The target is the endolytic peptidoglycan transglycosylase RlpA from Pseudomonadota, modeled with this sequence: MATHRVLLWGVLMPALWLAGCATRAPVPVPAVPPAAERTDPREIERGIGSWYGDGFQGRKTASGETFDPNALTAAHRTLPFGTLVRVRNPANGQEVVVRINDRGPHIGGRVIDLSRAAATRIGLLRAGVAPVILLRD

The starting design is a 64-residue helical minibinder: MSMYEKFRADFDKYYRYLSQTLSREKVKAGSREFYEIMLDSSNEKEKKLIRKAYKDLAKDKLGE

The predicted pose of the binder on its target:
Amino acid sequence: MATHRVLLWGVLMPALWLAGCATRAPVPVPAVPPAAERTDPREIERGIGSWYGDGFQGRKTASGETFDPNALTAAHRTLPFGTLVRVRNPANGQEVVVRINDRGPHIGGRVIDLSRAAATRIGLLRAGVAPVILLRD
Amino acid sequence: MSMYEKFRADFDKYYRYLSQTLSREKVKAGSREFYEIMLDSSNEKEKKLIRKAYKDLAKDKLGE
Repeated sequence: MATHRVLLWGVLMPALWLAGCATRAPVPVPAVPPAAERTDPREIERGIGSWYGDGFQGRKTASGETFDPNALTAAHRTLPFGTLVRVRNPANGQEVVVRINDRGPHIGGRVIDLSRAAATRIGLLRAGVAPVILLRD
Repeated sequence: MSMYEKFRADFDKYYRYLSQTLSREKVKAGSREFYEIMLDSSNEKEKKLIRKAYKDLAKDKLGE
């Protein structure tokens, strides 16, 4: 299991700088091979993820909350509000846990719309749309 | 909008992003991953249209 410890070759950069400021650019973690296979028993769905645009700030979500682009939240068609979902970007292996508080997306092939903060955490922001894997948390 | 057109629109966004950040070989791999995941989230009628769209896009953008 430890034979592929090349994840953070950044021994040059101490982990001390992970707090708070590291999310300025959605720089993907270099070349971690994604798990493209359905080998994770927690997997519930895969599809295309996107994120809310700036025009949604201040709107109420389907759960009745005011949309906050800085909260780790997402829209899903059917998962109960309050459900915690782990969202993986298979291209870079990054993950974020979001709370479902909205409904949608209603565009075929898309399975989740992320807040801006969640999209930033998994390197989806610049892509706009990208493959994602949804996992039970 | 048909699933053909929806797939092309989202694929074009992702392809453009990949092309700005990755080598040609990795763009091909990432494009295939997008296609396979979108197929997996689609019903059989939609899959037919997605396969057709990807065949057209792969010829145009990926060199087959």

The site on RlpA combines strand residues, Arg46 to Ile48 plus Ala130 and Pro131, with a loop from Ile107 to Val111 and a stretch from Arg126 to Val129. The binder's first helix lies against the latter two segments, while its second helix mainly covers the strands. All structures and binding effects here are computed, and none has been checked by experiment.

## K6R, K13A and F34A

What happens when K6R, K13A and F34A are made together? The binder's Lys6 rests on target Ile107, its Lys13 sits against Val129 near the like-charged Arg110, and its Phe34 covers Ile48 and Pro131.

Predicted affinity falls sharply from the starting level. The binder shifts, and although Arg6 still reaches target Ile107, Ala13 only grazes the surface and Ala34 loses Ile48. Trimming two large side chains probably costs packing, but no single swap can be blamed.

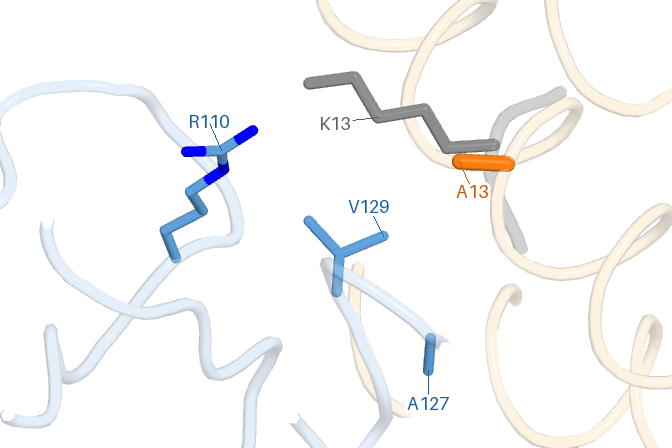
K13A near target Arg110, Ala127 and Val129, with the old side chain in gray, the new one in orange and target residues in blue. These views use one predicted model apiece and draw its polar contacts as dashes; the text goes by what most predictions agree on, which may be fewer bonds.

## M3S, Y14I and E33F

How does the starting design respond to M3S, Y14I and E33F? Binder Met3 touches target Gly108, Tyr14 spans target Val129, Ala130 and Pro131, and Glu33 brushes target Pro90 and Ala91.

This mutant ranks far lower, and it cannot be placed reliably on RlpA. Losing the broad tyrosine ring is a plausible cause, though the other swaps may contribute.

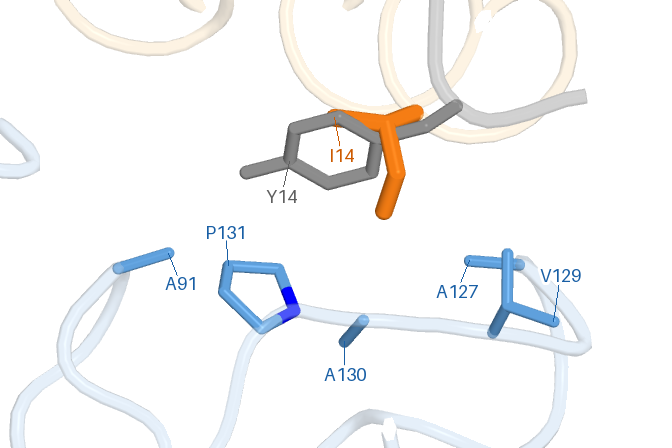
Y14I beside target Val129, Ala130 and Pro131.

## K6Y, T21V and F34I

What do K6Y, T21V and F34I do as a set? Binder Lys6 contacts target Ile107, Thr21 sits in a loop just within reach of target Arg126, and Phe34 bridges target Ile48 and Pro131.

The mutant is predicted to bind much more weakly than the start. In a shifted pose, Tyr6 keeps the Ile107 contact and hydrogen-bonds to target Arg110, while Ile34 holds Ile48 but loses Pro131. Isoleucine may be too small to replace the ring, although this swap is not tested alone.

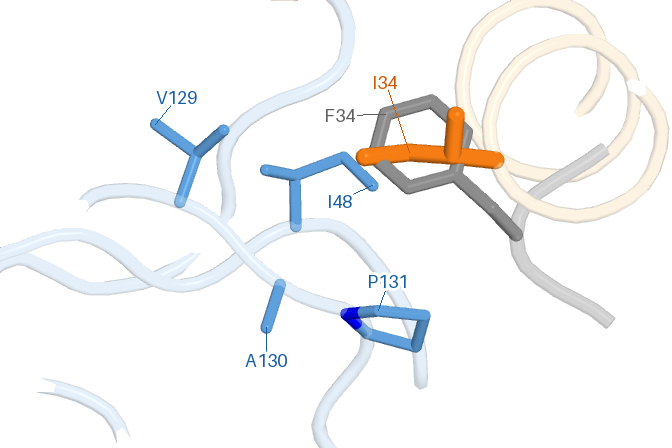
F34I with target Ile48, Val129, Ala130 and Pro131.

## T21S, S41G and I50V

Where do T21S, S41G and I50V take the design? Binder Thr21 skims target Arg126, and Ser41, on the second helix, lightly touches target Arg46, Gly47, Gly109 and Val111. Ile50, on the third helix, has no lasting contact with RlpA.

Predicted affinity rises, and this mutant becomes the current lead. The pose shifts, and Gly41 forms a backbone-to-backbone hydrogen bond with target Gly109, while Ser21 and Val50 stay off the interface. Having no side chain may let Gly41 draw closer, but the gain belongs to all three swaps together.

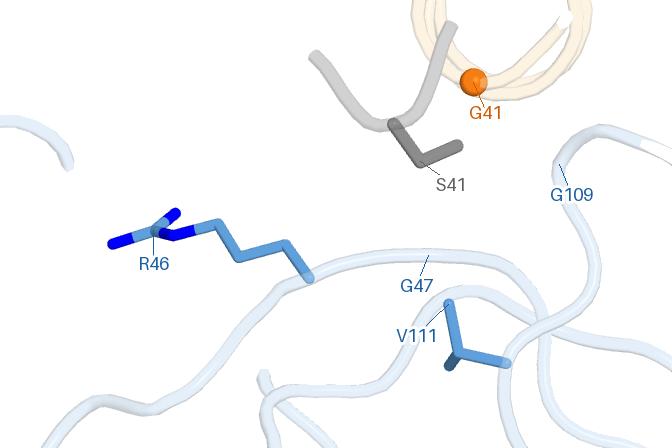
S41G among target Arg46, Gly47, Gly109 and Val111.

## K13F, Q20D and G41H

What if the current lead takes on K13F, Q20D and G41H? Its Lys13 lies against target Gly128 and Val129, Gln20 hydrogen-bonds to target Arg126, and Gly41 bonds to the backbone of target Gly109.

The result is expected to be a far weaker binder, with no dependable pose. Histidine could crowd the close backbone approach, and aspartate may be too short to stand in for glutamine, but the three effects cannot be separated.

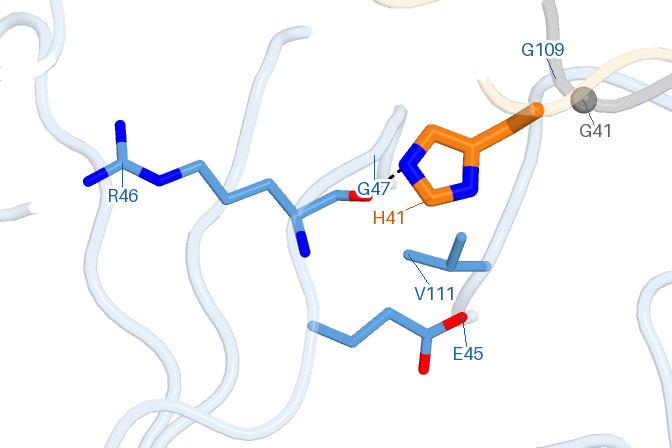
G41H near target Arg46, Gly47, Gly109 and Val111.

## Y17R

How does Y17R fare on its own? Tyr17, on the binder's first helix, leans on target Arg126 and Ala127.

Predicted affinity falls steeply, and the modeled complex has no convincing arrangement. A likely reason is that the swap puts a positive charge next to the target's positive Arg126.

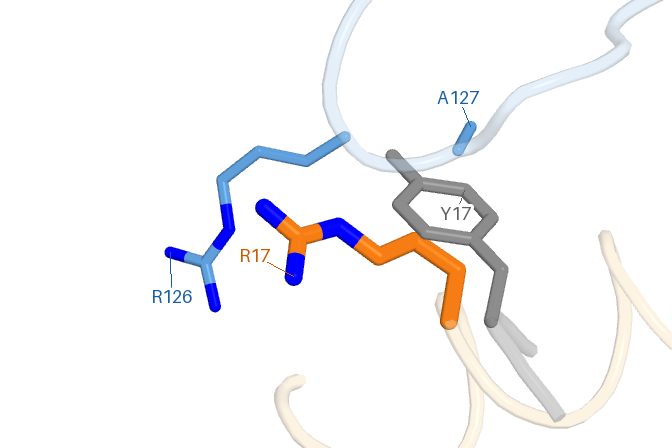
Y17R beside target Arg126 and Ala127.

## M38I

What comes of M38I, an exchange of one hydrophobic side chain for another? Met38, on the second helix, nestles against target Ile48 and Gly109.

The mutant ranks lower than the current lead. Ile38 touches the same residues, so the contacts do not explain the drop. Perhaps flexible methionine fits this spot better than a side chain that branches near the backbone.

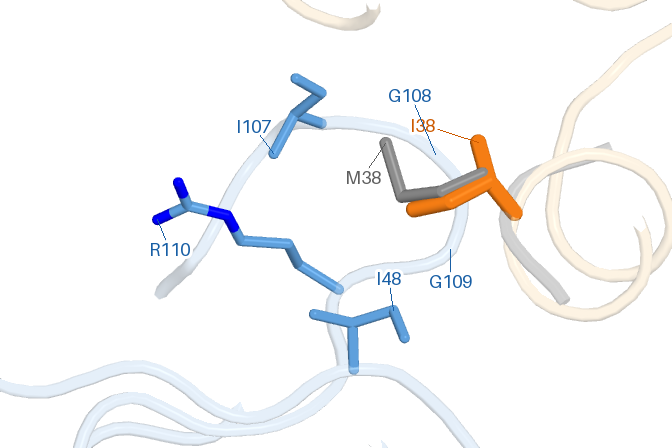
M38I with target Ile48 and the loop from Ile107 to Arg110.

## F11M

What is the effect of F11M? Phe11 belongs to the binder's first helix and makes no persistent contact with RlpA.

This mutant is predicted to bind more tightly, so F11M is carried forward. Met11 also stays off the target, but other contacts change. Binder Phe7 gains target Ile107 and Gly108, and Phe34 picks up Pro131, while binder Ile37 and Met38 lose Ile48 and Gly109, respectively. The benefit may be indirect, through a change in how the binder's helices settle together.

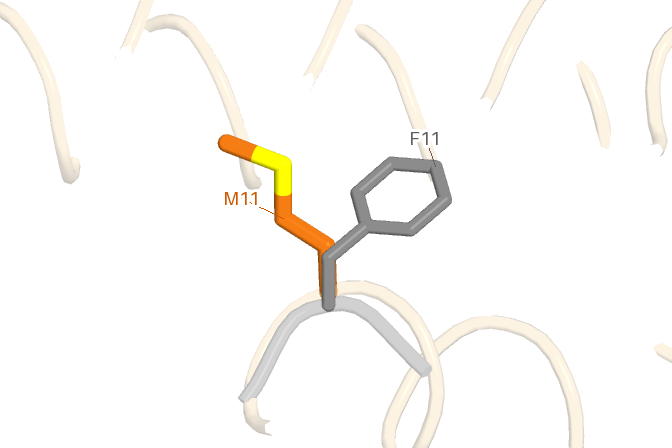
F11M, with no target residue close enough to be drawn.

## Y17F

Does Y17F, which removes only a hydroxyl, change anything? Binder Tyr17 still rests on target Arg126 and Ala127.

Predicted affinity is about the same, and the current lead stays. Phe17 keeps both contacts, suggesting that the hydroxyl adds little.

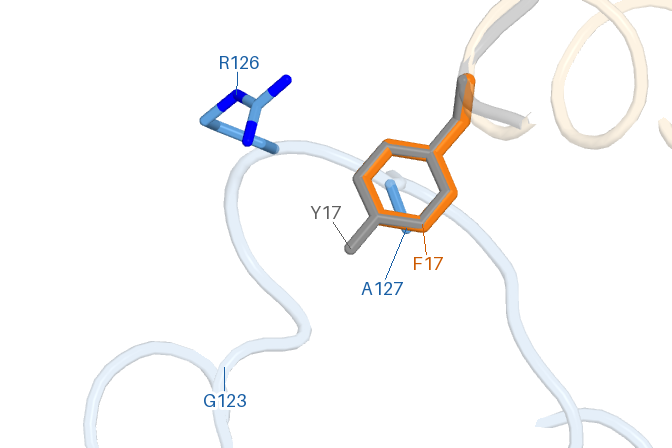
Y17F near target Gly123, Arg126 and Ala127.

## D10M

What happens when D10M removes a charge from the first helix? Binder Asp10 forms a salt bridge with target Arg110 and touches Val129.

The mutant ranks about level with the current lead and is not kept. Met10 lies against target Ile107 and Arg110, so new nonpolar packing may make up for the lost salt bridge.

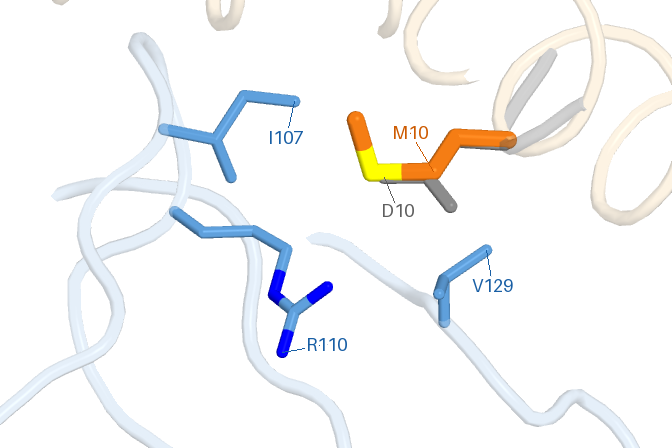
D10M with target Ile107, Arg110 and Val129.

## K13R

How does K13R compare with the current lead? Binder Lys13 runs along target Gly128 and Val129.

Predicted binding hardly changes, and lysine stays. Arg13 keeps those contacts while bringing its charge near target Arg110. The two long side chains probably offer similar packing.

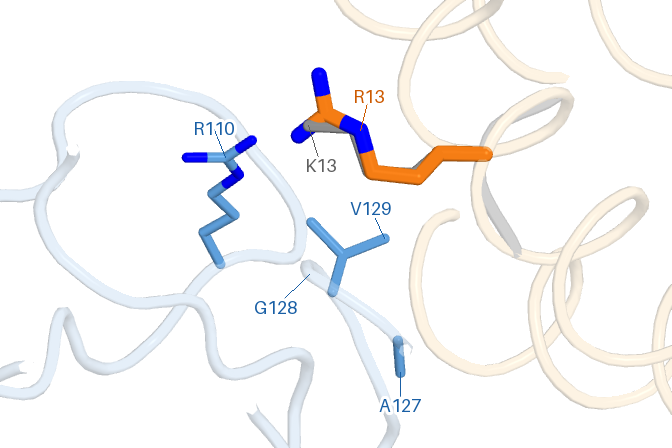
K13R near target Arg110, Gly128 and Val129, with the old binder laid onto the new pose.

## F7G

What follows from F7G? In the current lead, Phe7 on the first helix sits against target Ile107 and Gly108.

The mutant is expected to be a much weaker binder, and its position on RlpA becomes uncertain. Glycine removes the ring and also tends to destabilize helices, and either effect could be responsible.

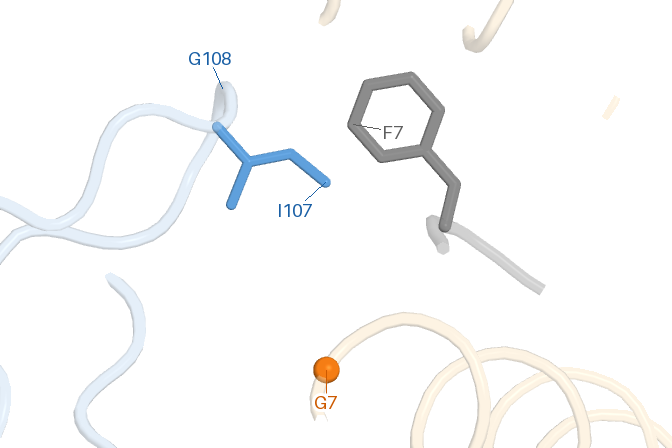
F7G beside target Ile107 and Gly108, with the mutant laid onto the earlier design's pose.

## I37A

What does I37A do on the second helix? Binder Ile37 contacts target Gly47 and Pro131.

Predicted affinity rises, and the swap joins the current lead. Ala37 keeps both contacts. Binder Asp40 now rests on target Arg46, Gly41 adds a backbone hydrogen bond to that same residue, and Tyr14 reaches target Ala127. In exchange, binder Phe7 loses target Ile107, and binder Glu46 loses a hydrogen bond to target Gly108. The smaller, helix-friendly alanine probably lets the helix settle closer to the target strand.

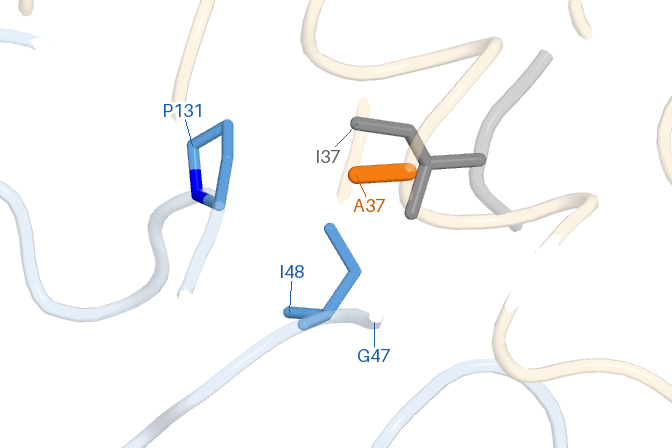
I37A with target Gly47, Ile48 and Pro131.

## Y17S

How does the design handle Y17S? This puts a small polar side chain where binder Tyr17 meets target Arg126 and Ala127.

It ranks about the same, so tyrosine is retained. Ser17 touches only Ala127, which suggests the ring is dispensable here. That fits the idea that arginine's problem is its charge, though Y17R is made on an earlier lead.

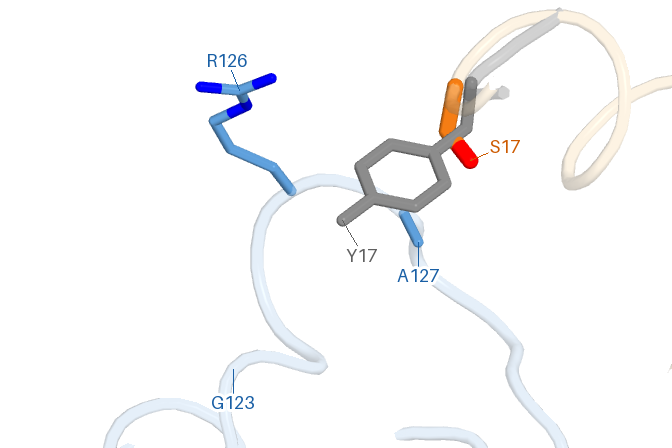
Y17S beside target Gly123, Arg126 and Ala127.

## E33I

What does E33I bring? Glu33, on the binder's second helix, makes only glancing contact with target Pro131.

Predicted affinity holds roughly steady, and the current lead is unchanged. Ile33 meets target Val32 and Pro33, and binder Leu22 meets target Pro30. These contacts lie outside the main site and appear to add little.

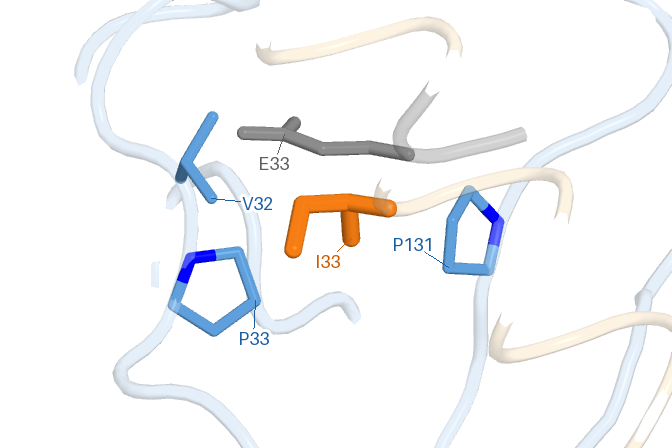
E33I with target Val32, Pro33 and Pro131.

## F7Y

What difference does F7Y make? Binder Phe7 now rests on target Gly108 alone.

The mutant is predicted to bind about as tightly as the current lead, which stays in place. Tyr7 keeps the same contact, so either ring seems able to cover this glycine's exposed backbone.

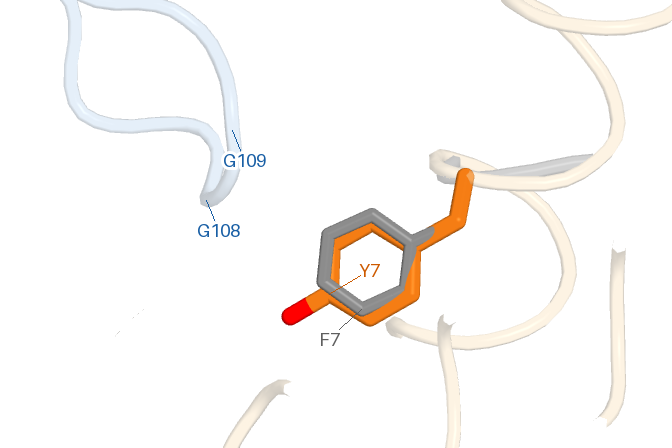
F7Y near target Gly108 and Gly109.

## What RlpA wants from a binder

The best design carries F11M, T21S, I37A, S41G and I50V, ranks far higher than the start, and has a confidently predicted interface. Its sequence is: MSMYEKFRADMDKYYRYLSQSLSREKVKAGSREFYEAMLDGSNEKEKKLVRKAYKDLAKDKLGE

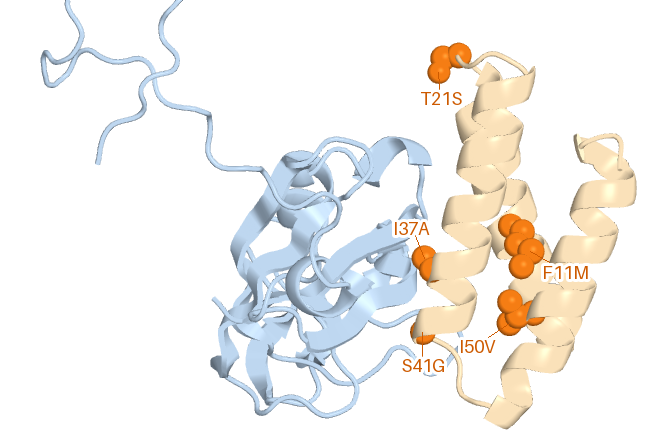
The final complex, with the target in pale blue, the binder in pale orange and side chains that differ from the start as orange spheres.

The predictions favor aromatic side chains over the target's nonpolar patch. Binder Tyr14 and Phe34 share target Val129, Ala130 and Pro131, and mutants that shrink either rank far lower, though always with other swaps present. Binder position 7 suits phenylalanine or tyrosine against target Gly108, and position 38 prefers methionine to isoleucine against target Ile48.

Where the second helix approaches target Arg46, Gly47 and Gly109, small residues are favored. Binder Ala37 helps on its own, and Gly41, which arrives with two other swaps, makes backbone hydrogen bonds to both Arg46 and Gly109. Away from the interface, binder Met11 is preferred to phenylalanine.

Polar contacts complete the modeled interface, with binder Asp10 pairing with target Arg110 and binder Gln20 with target Arg126, although methionine serves about as well at position 10. There is also room for arginine at binder position 13, phenylalanine or serine at 17, and isoleucine at 33. The clearest things to avoid, according to the predictions, are glycine at position 7 and arginine at position 17, beside the target's Arg126.